Interviewer: The target is a HEAT repeat domain-containing protein from an unclassified Streptomyces: MRDGDLLPEITRALLSLAEAPDADVRGEAAAALAGSPDRTPAVADALAVLLGEDNQLVRLEAAYGLALRDDPRTAEAIERVGPLGDGFEHDPRVDGLWRWRWRNGNSPGE

The starting nanobody, numbered sequentially, is: DVQLQESGGGLVQAGGSLRLSCAASGSISRFPLLGWWRQAPGKEREFVARIILRPDTELADSVKGRFTISIDSAENTLALQMNRLKPEDTAVYYCFAESLSSYWGQGTQVTVSS

The two are predicted to dock like this:
């Protein structure tokens, strides 16, 4: 019997927390899922659902997680984040999303 | 949300200089891309200059050596220094800022007389 790989168990727990009734818990799950090494479709699908969160920072995390996975929903995800205010100077998530869109030919500033 | 306002346009003789400025509501430092586009009568809007994820600067071939793009962080403005102006530089100049959303200024007229 192999000692278990804990990543599937961790992913299952995070996916459950992403559906929790408390929005703060869902937001923490979003950040953990976005940064997870788990590249399975289940994680990408959960990140896509989290694009519906009222908290813009949670939507930003979800969009960034999709971009790290090169997920085809990333262009739509960027639109769902919405306009960002001050406080995002050199933010790696914003820069990463902008670079993803630039490289995929969808940037208006090209 | 974000508002961009150009200034510094006007009428100038060929060979002269102008400096355009673009003021933003809120910090311009949050935009991975800042730039200038222009549109002459009867033509499509065309790229002039942009700064990408500072300090990477790109200029259209037609303005290289004559125009310089810069950011004044203290004034929170994007600037376009235009030297050795030619009649073909006549156009409305638009400030542009892009992060996850895109924003255009209202434009400022530059007219270069012979």
């Amino acid at each position: 019997m192999r000692d278990g790989d804990l990543l599937p168990e961790i992913t299952r727990a995070l996916l459950s927390l992403a559906e929790a009734p408390d929005a703060d818990v869902r937001g923490e799950a979003a950040a953990a899922l976005a940064g997870s090494p788990d590249r399975t479709p289940a994680v990408a699908d959960a990140l896509a659902v989290l694009l519906g969160e009222d908290n813009q920072l949670v939507r930003l995390e979800a969009a960034y997680g999709l971009a790290l996975r090169d997920d085809p929903r990333t262009a739509e995800a960027i639109e769902r984040v919405g306009p960002l205010g001050d406080g995002f100077e050199h933010d790696p998530r914003v820069d990463g999303l902008w670079r993803w869109r630039w490289r995929n030919g969808n940037s208006p500033g090209e | 949300d974000v508002q961009l306002q150009e200034s510094g346009g006007g009428l100038v003789q060929a060979g002269g200089s102008l400096r355009l400025s673009c003021a933003a509501s809120g910090s311009i430092s949050r935009f991975p891309l800042l730039g200038w586009w222009r549109q002459a009568p009867g033509k499509e809007r065309e790229f002039v200059a942009r700064i990408i994820l500072r300090p990477d600067t790109e200029l259209a071939d037609s303005v290289k050596g004559r125009f310089t793009i810069s950011i004044d962080s203290a004034e929170n403005t994007l600037a376009l220094q235009m030297n050795r102006l030619k009649p073909e530089d006549t156009a409305v100049y638009y400030c542009f800022a892009e992060s996850l959303s895109s924003y255009w200024g209202q434009g400022t007229q530059v007219t270069v007389s012979s």

Designer: All structures and outcomes here come from computation rather than experiment.

Interviewer: What does S29L in the binder's CDR1 do?

Designer: It gives a large predicted loss. Serine grazes target E89 and H90, while leucine finds no steady partner. So small a contact change hardly explains the drop.

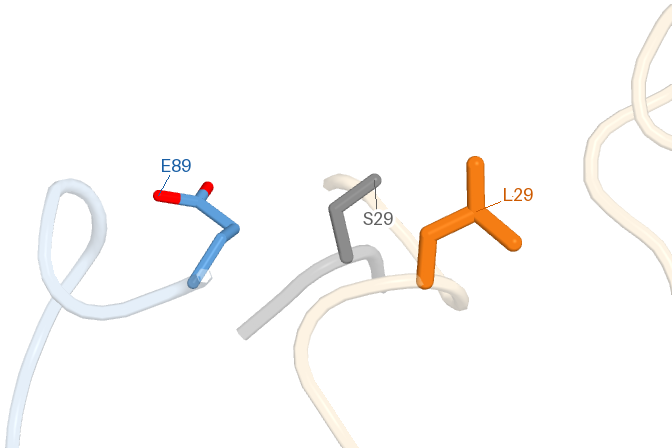
S29L near target E89, with the old side chain gray, the new one orange and target residues blue. Dashes in these pictures mark polar contacts in a single prediction; the text follows the consensus of the predictions, so the two can differ.

Interviewer: And L33N in CDR1 with S101G in CDR3?

Designer: That mutant ranks far lower, with no reliable pose. Binder L33 packs against target W98, W102 and G109, whereas S101 only brushes the target. Polar asparagine may suit those tryptophans poorly, but the mutations aren't separated here.

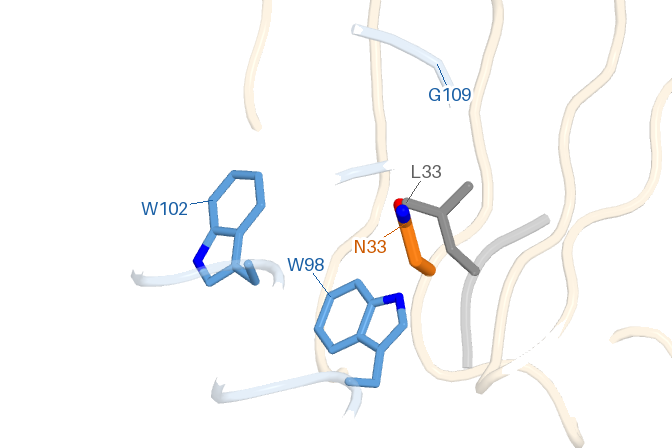
L33N with target W98, W102 and G109.

Interviewer: What about L53I in CDR2?

Designer: It is computed to be unfavorable. Leucine lies against target W98 and R99, but isoleucine keeps only R99. Branching nearer the backbone probably hinders its reach to the tryptophan.

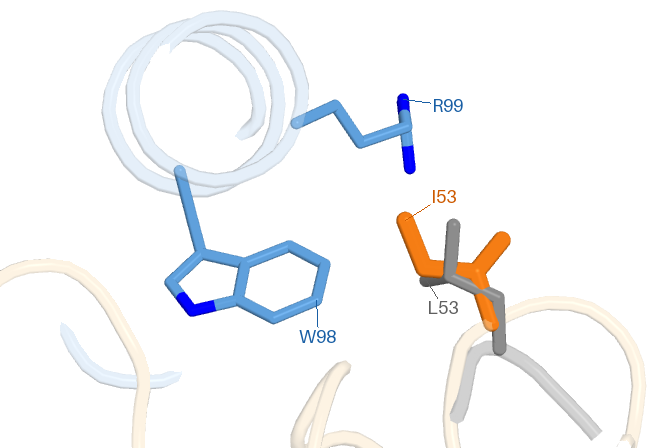
L53I with target W98 and R99, the old binder overlaid on the new pose.

Interviewer: And the same swap as L33I?

Designer: It is predicted to destabilize the complex greatly, leaving the pose uncertain. Isoleucine is just as hydrophobic, so the site at target W98, W102 and G109 seems to need leucine's shape too.

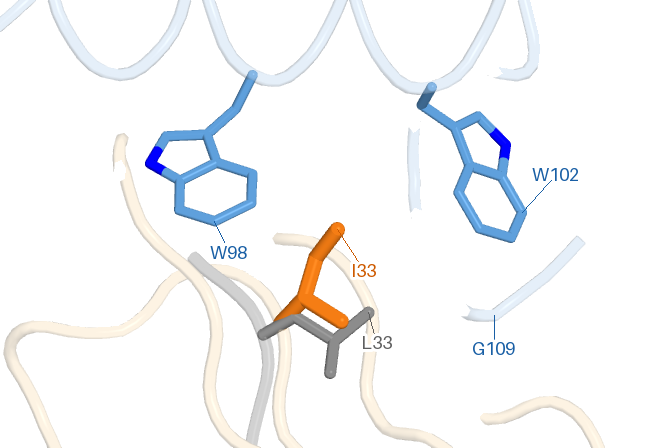
L33I with target W98, W102 and G109.

Interviewer: How does R30G in CDR1 fare?

Designer: It ranks about level, so the starting design remains the reference. Arginine's salt bridge to target D86, hydrogen bond to the L84 backbone and packing on G85 all go, and glycine merely skims E89 and H90. Those arginine contacts appear dispensable.

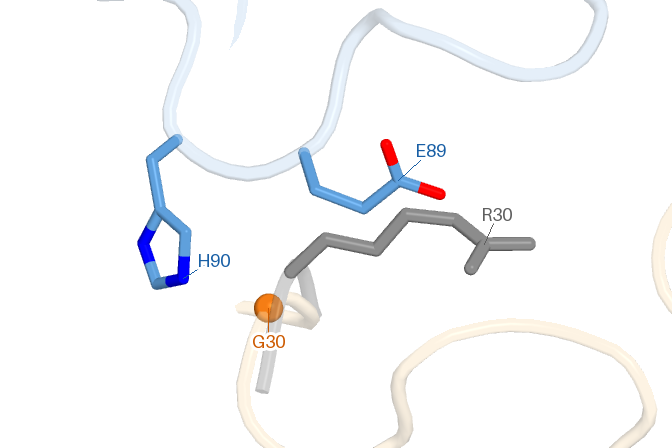
R30G with target E89 and H90, the old binder overlaid on the new pose.

Interviewer: What happens with S102T in CDR3?

Designer: A predicted loss. Serine rests against target P108, which threonine scarcely reaches, and binder E98 loses its contact with that proline too. The extra methyl may shift the loop.

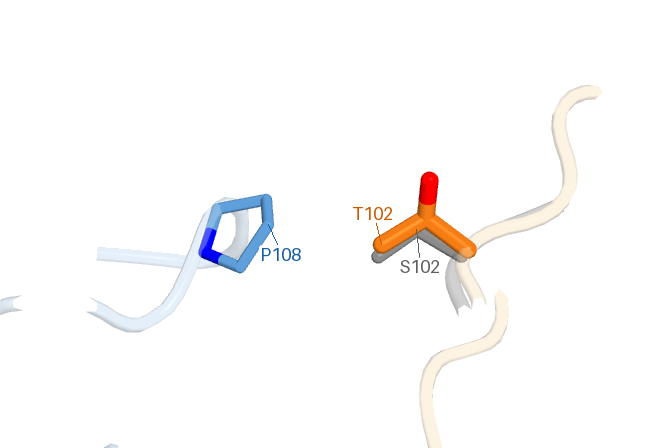
S102T with target P108.

Interviewer: And S29N together with S102D?

Designer: This mutant ranks higher and becomes the reference. Binder N29 packs against target E89, while D102 keeps the P108 contact and adds a salt bridge to target R101. Pairing a carboxylate with that arginine is a plausible cause, though neither mutation is tested alone.

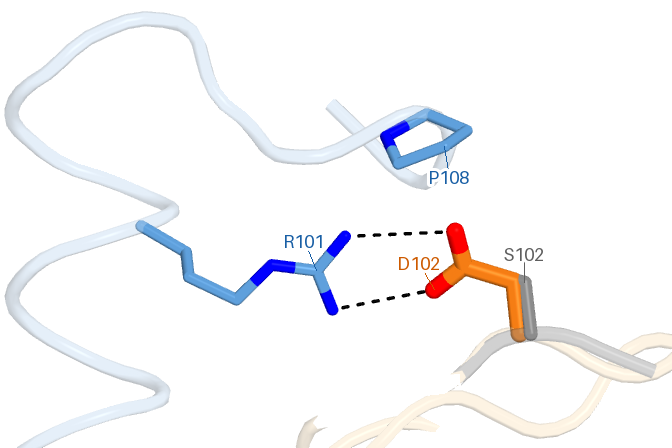
S102D with target R101 and P108.

Interviewer: What do E98W and L100W do in CDR3?

Designer: They bring a large predicted loss, and no dependable pose emerges. Binder E98 hydrogen-bonds to target W98, S107 and the G109 backbone, and L100 sits among target I78, V81, L84, V94 and L97. Tryptophans could break the polar network, overfill the hydrophobic patch, or both.

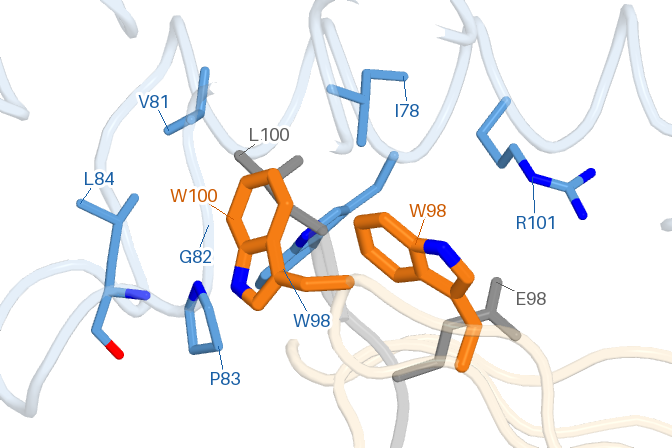
L100W and E98W with target I78, V81, L84, W98 and R101.

Interviewer: And S99L, between them?

Designer: It is computed to be highly unfavorable, again without a trustworthy pose. Serine bonds to target R101 through its backbone, which leucine could also do, so I suspect the larger side chain lacks room.

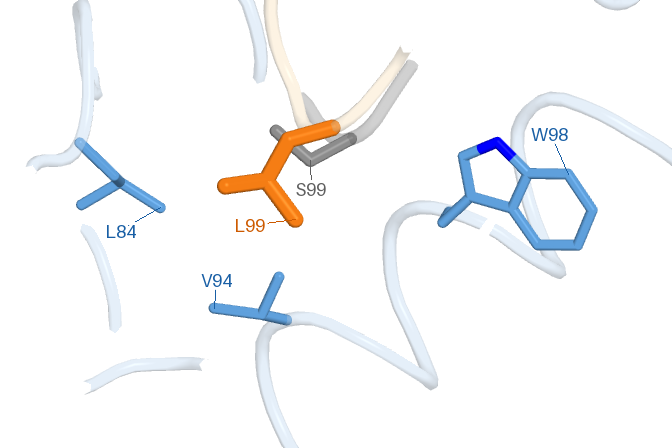
S99L with target L84, V94 and W98.

Interviewer: What about P55D in CDR2?

Designer: It yields a large predicted gain and is carried into the new reference. Neither proline nor aspartate holds a steady target contact. However, neighboring binder R54 gains a salt bridge to target D95, while binder R30 loses its bridge to D86. Removing proline's backbone constraint may let CDR2 position R54 better.

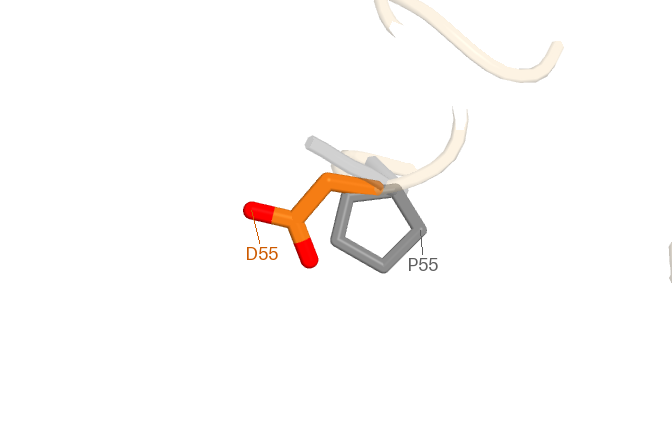
P55D, with no target residue close enough to be drawn.

Interviewer: How does P32N in CDR1 compare?

Designer: It ranks lower. Proline packs against target V94 and W98, whereas asparagine keeps W98 and trades V94 for a hydrogen bond to D95. Binder N29, R50 and L53 also lose contacts, suggesting that the rigid ring helps seat the loops.

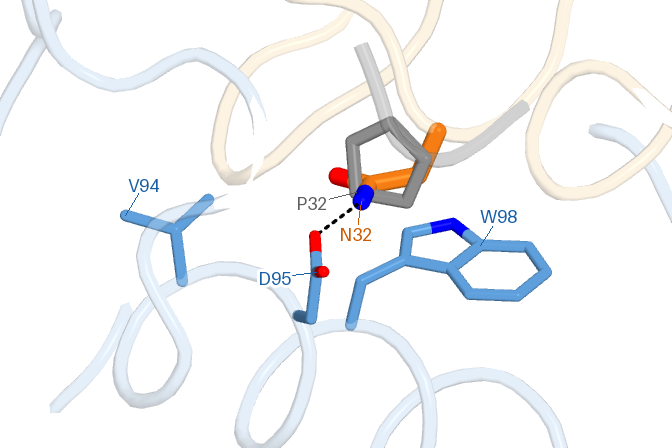
P32N with target V94, D95 and W98.

Interviewer: And L100V with S101R in CDR3?

Designer: The predicted effect is neutral, and the reference stays. Valine retains target I78, L84 and L97 but loses V81. The new arginine, replacing a serine that hardly touches, forms a salt bridge to target E79 and hydrogen bonds to the I78 and E79 backbones. Meanwhile binder E98 loses its salt bridge to target R101, so gains and losses may cancel.

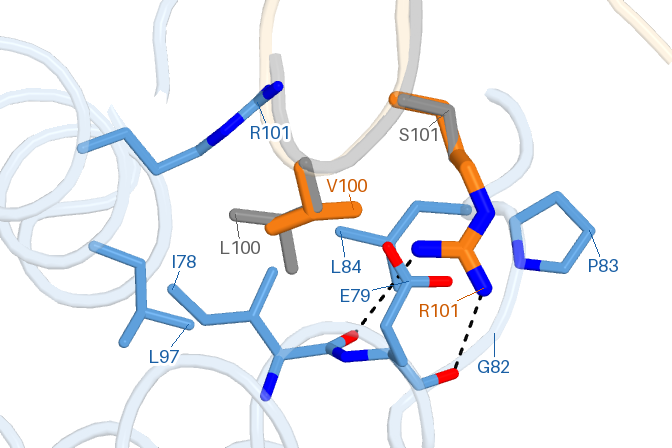
L100V and S101R with target I78, E79, L84, L97 and R101.

Interviewer: What comes of R50I in CDR2 with Y103N in CDR3?

Designer: The pair is predicted to destabilize the complex strongly. Binder R50 packs against target W102 and E110 and hydrogen-bonds to the G109 backbone, while isoleucine only grazes W102. Binder L33 and W37 lose G109 as well. Y103 gives up just a glancing contact with target P83, so R50I is the likelier cause, though it isn't isolated.

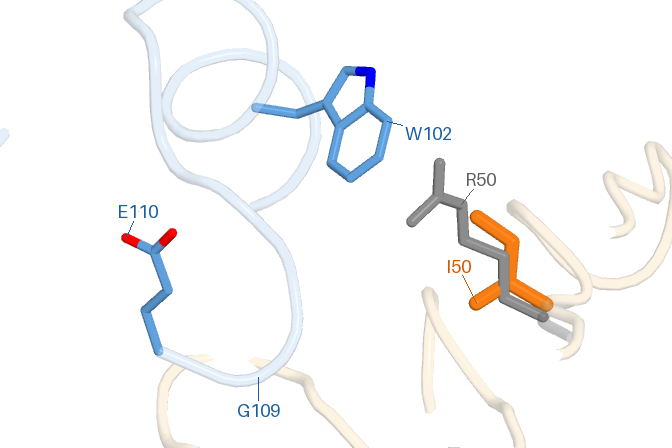
R50I with target W102, G109 and E110.

Interviewer: And E98T alone?

Designer: It is computed to be unfavorable. Glutamate bonds to target W98, S107 and the G109 backbone and forms a salt bridge with R101. Shorter, uncharged threonine makes only a hydrogen bond to that arginine. Binder L33, W37 and R50 also release G109, so glutamate probably helps hold that target loop.

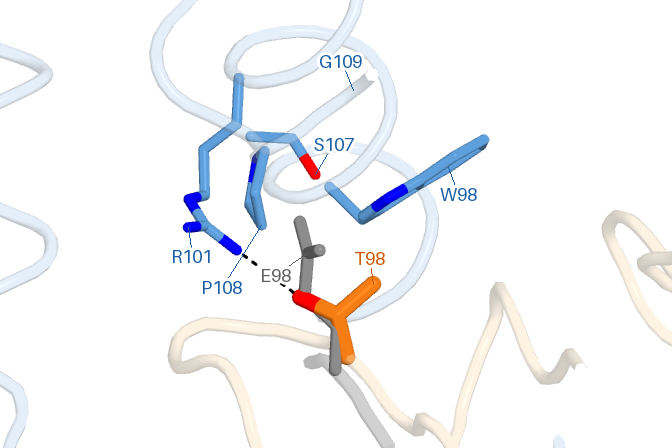
E98T with target W98, R101, S107, P108 and G109.

Interviewer: What if P32N comes with S101G?

Designer: The predicted loss is large. Asparagine again exchanges target V94 for D95, and glycine, like serine, only skims target R101. Since this is worse than P32N alone, glycine seems to add a cost here that the contacts don't explain.

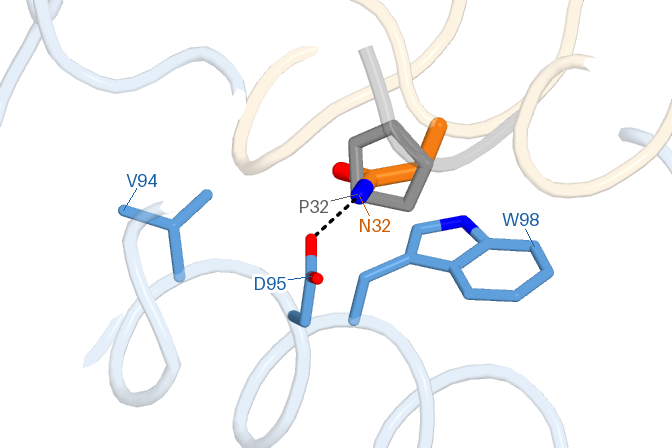
P32N with target V94, D95 and W98.

Interviewer: And N29L with S101G?

Designer: The ranking is essentially unchanged, so neither is kept. Leucine packs against target E89 as asparagine does, and glycine still brushes target R101. Both appear in earlier mutants with large predicted losses, so their effects seem to depend on the surrounding sequence.

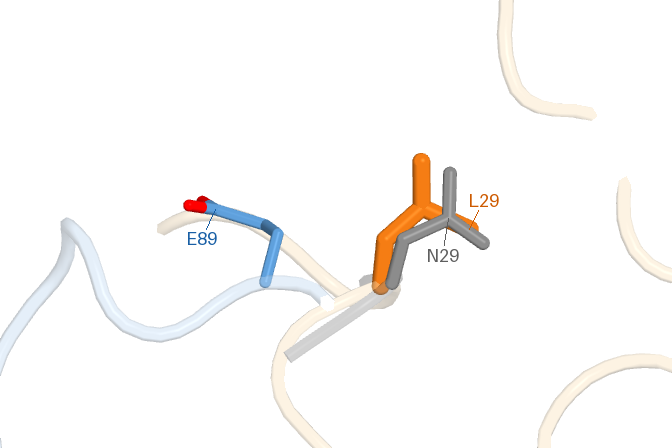
N29L with target E89.

Interviewer: Which design is best overall?

Designer: The one carrying S29N, P55D and S102D, which ranks far above the start and has a confidently predicted interface: DVQLQESGGGLVQAGGSLRLSCAASGSINRFPLLGWWRQAPGKEREFVARIILRDDTELADSVKGRFTISIDSAENTLALQMNRLKPEDTAVYYCFAESLSDYWGQGTQVTVSS

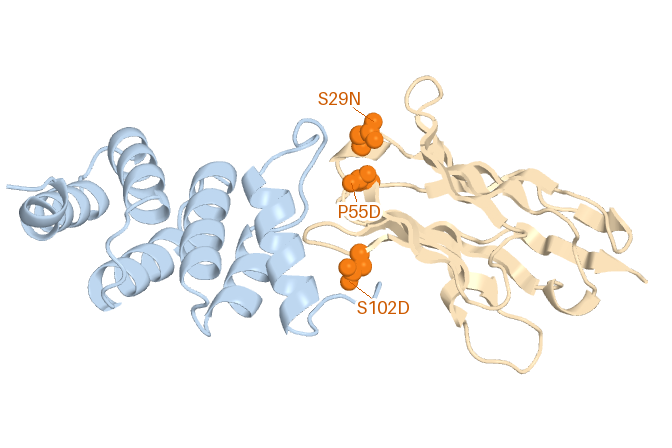
The final complex, with the target pale blue, the binder pale orange and the side chains that differ from the start as orange spheres.

Interviewer: So what does this target want from a binder?

Designer: The predictions favor hydrophobic side chains of the proper shape around target W98 and W102, supplied by binder P32, L33, I52 and L53. They also favor a medium-sized aliphatic residue at binder 100, facing target I78, L84 and L97, with a small serine at 99.

Around that core, the preferred partners are charged. Binder E98 and D102 pair with target R101, and binder R54 with target D95, apparently helped by aspartate replacing proline at 55. Binder R50 and E98 hydrogen-bond to the target's G109 backbone, with W37 and F96 packed alongside.

The predictions argue against beta-branched replacements at binder 33, 53, 98 and 102, asparagine at 32, and added bulk across 98 to 100. Binder R30 looks expendable, while changes at 29 and 101 depend on context.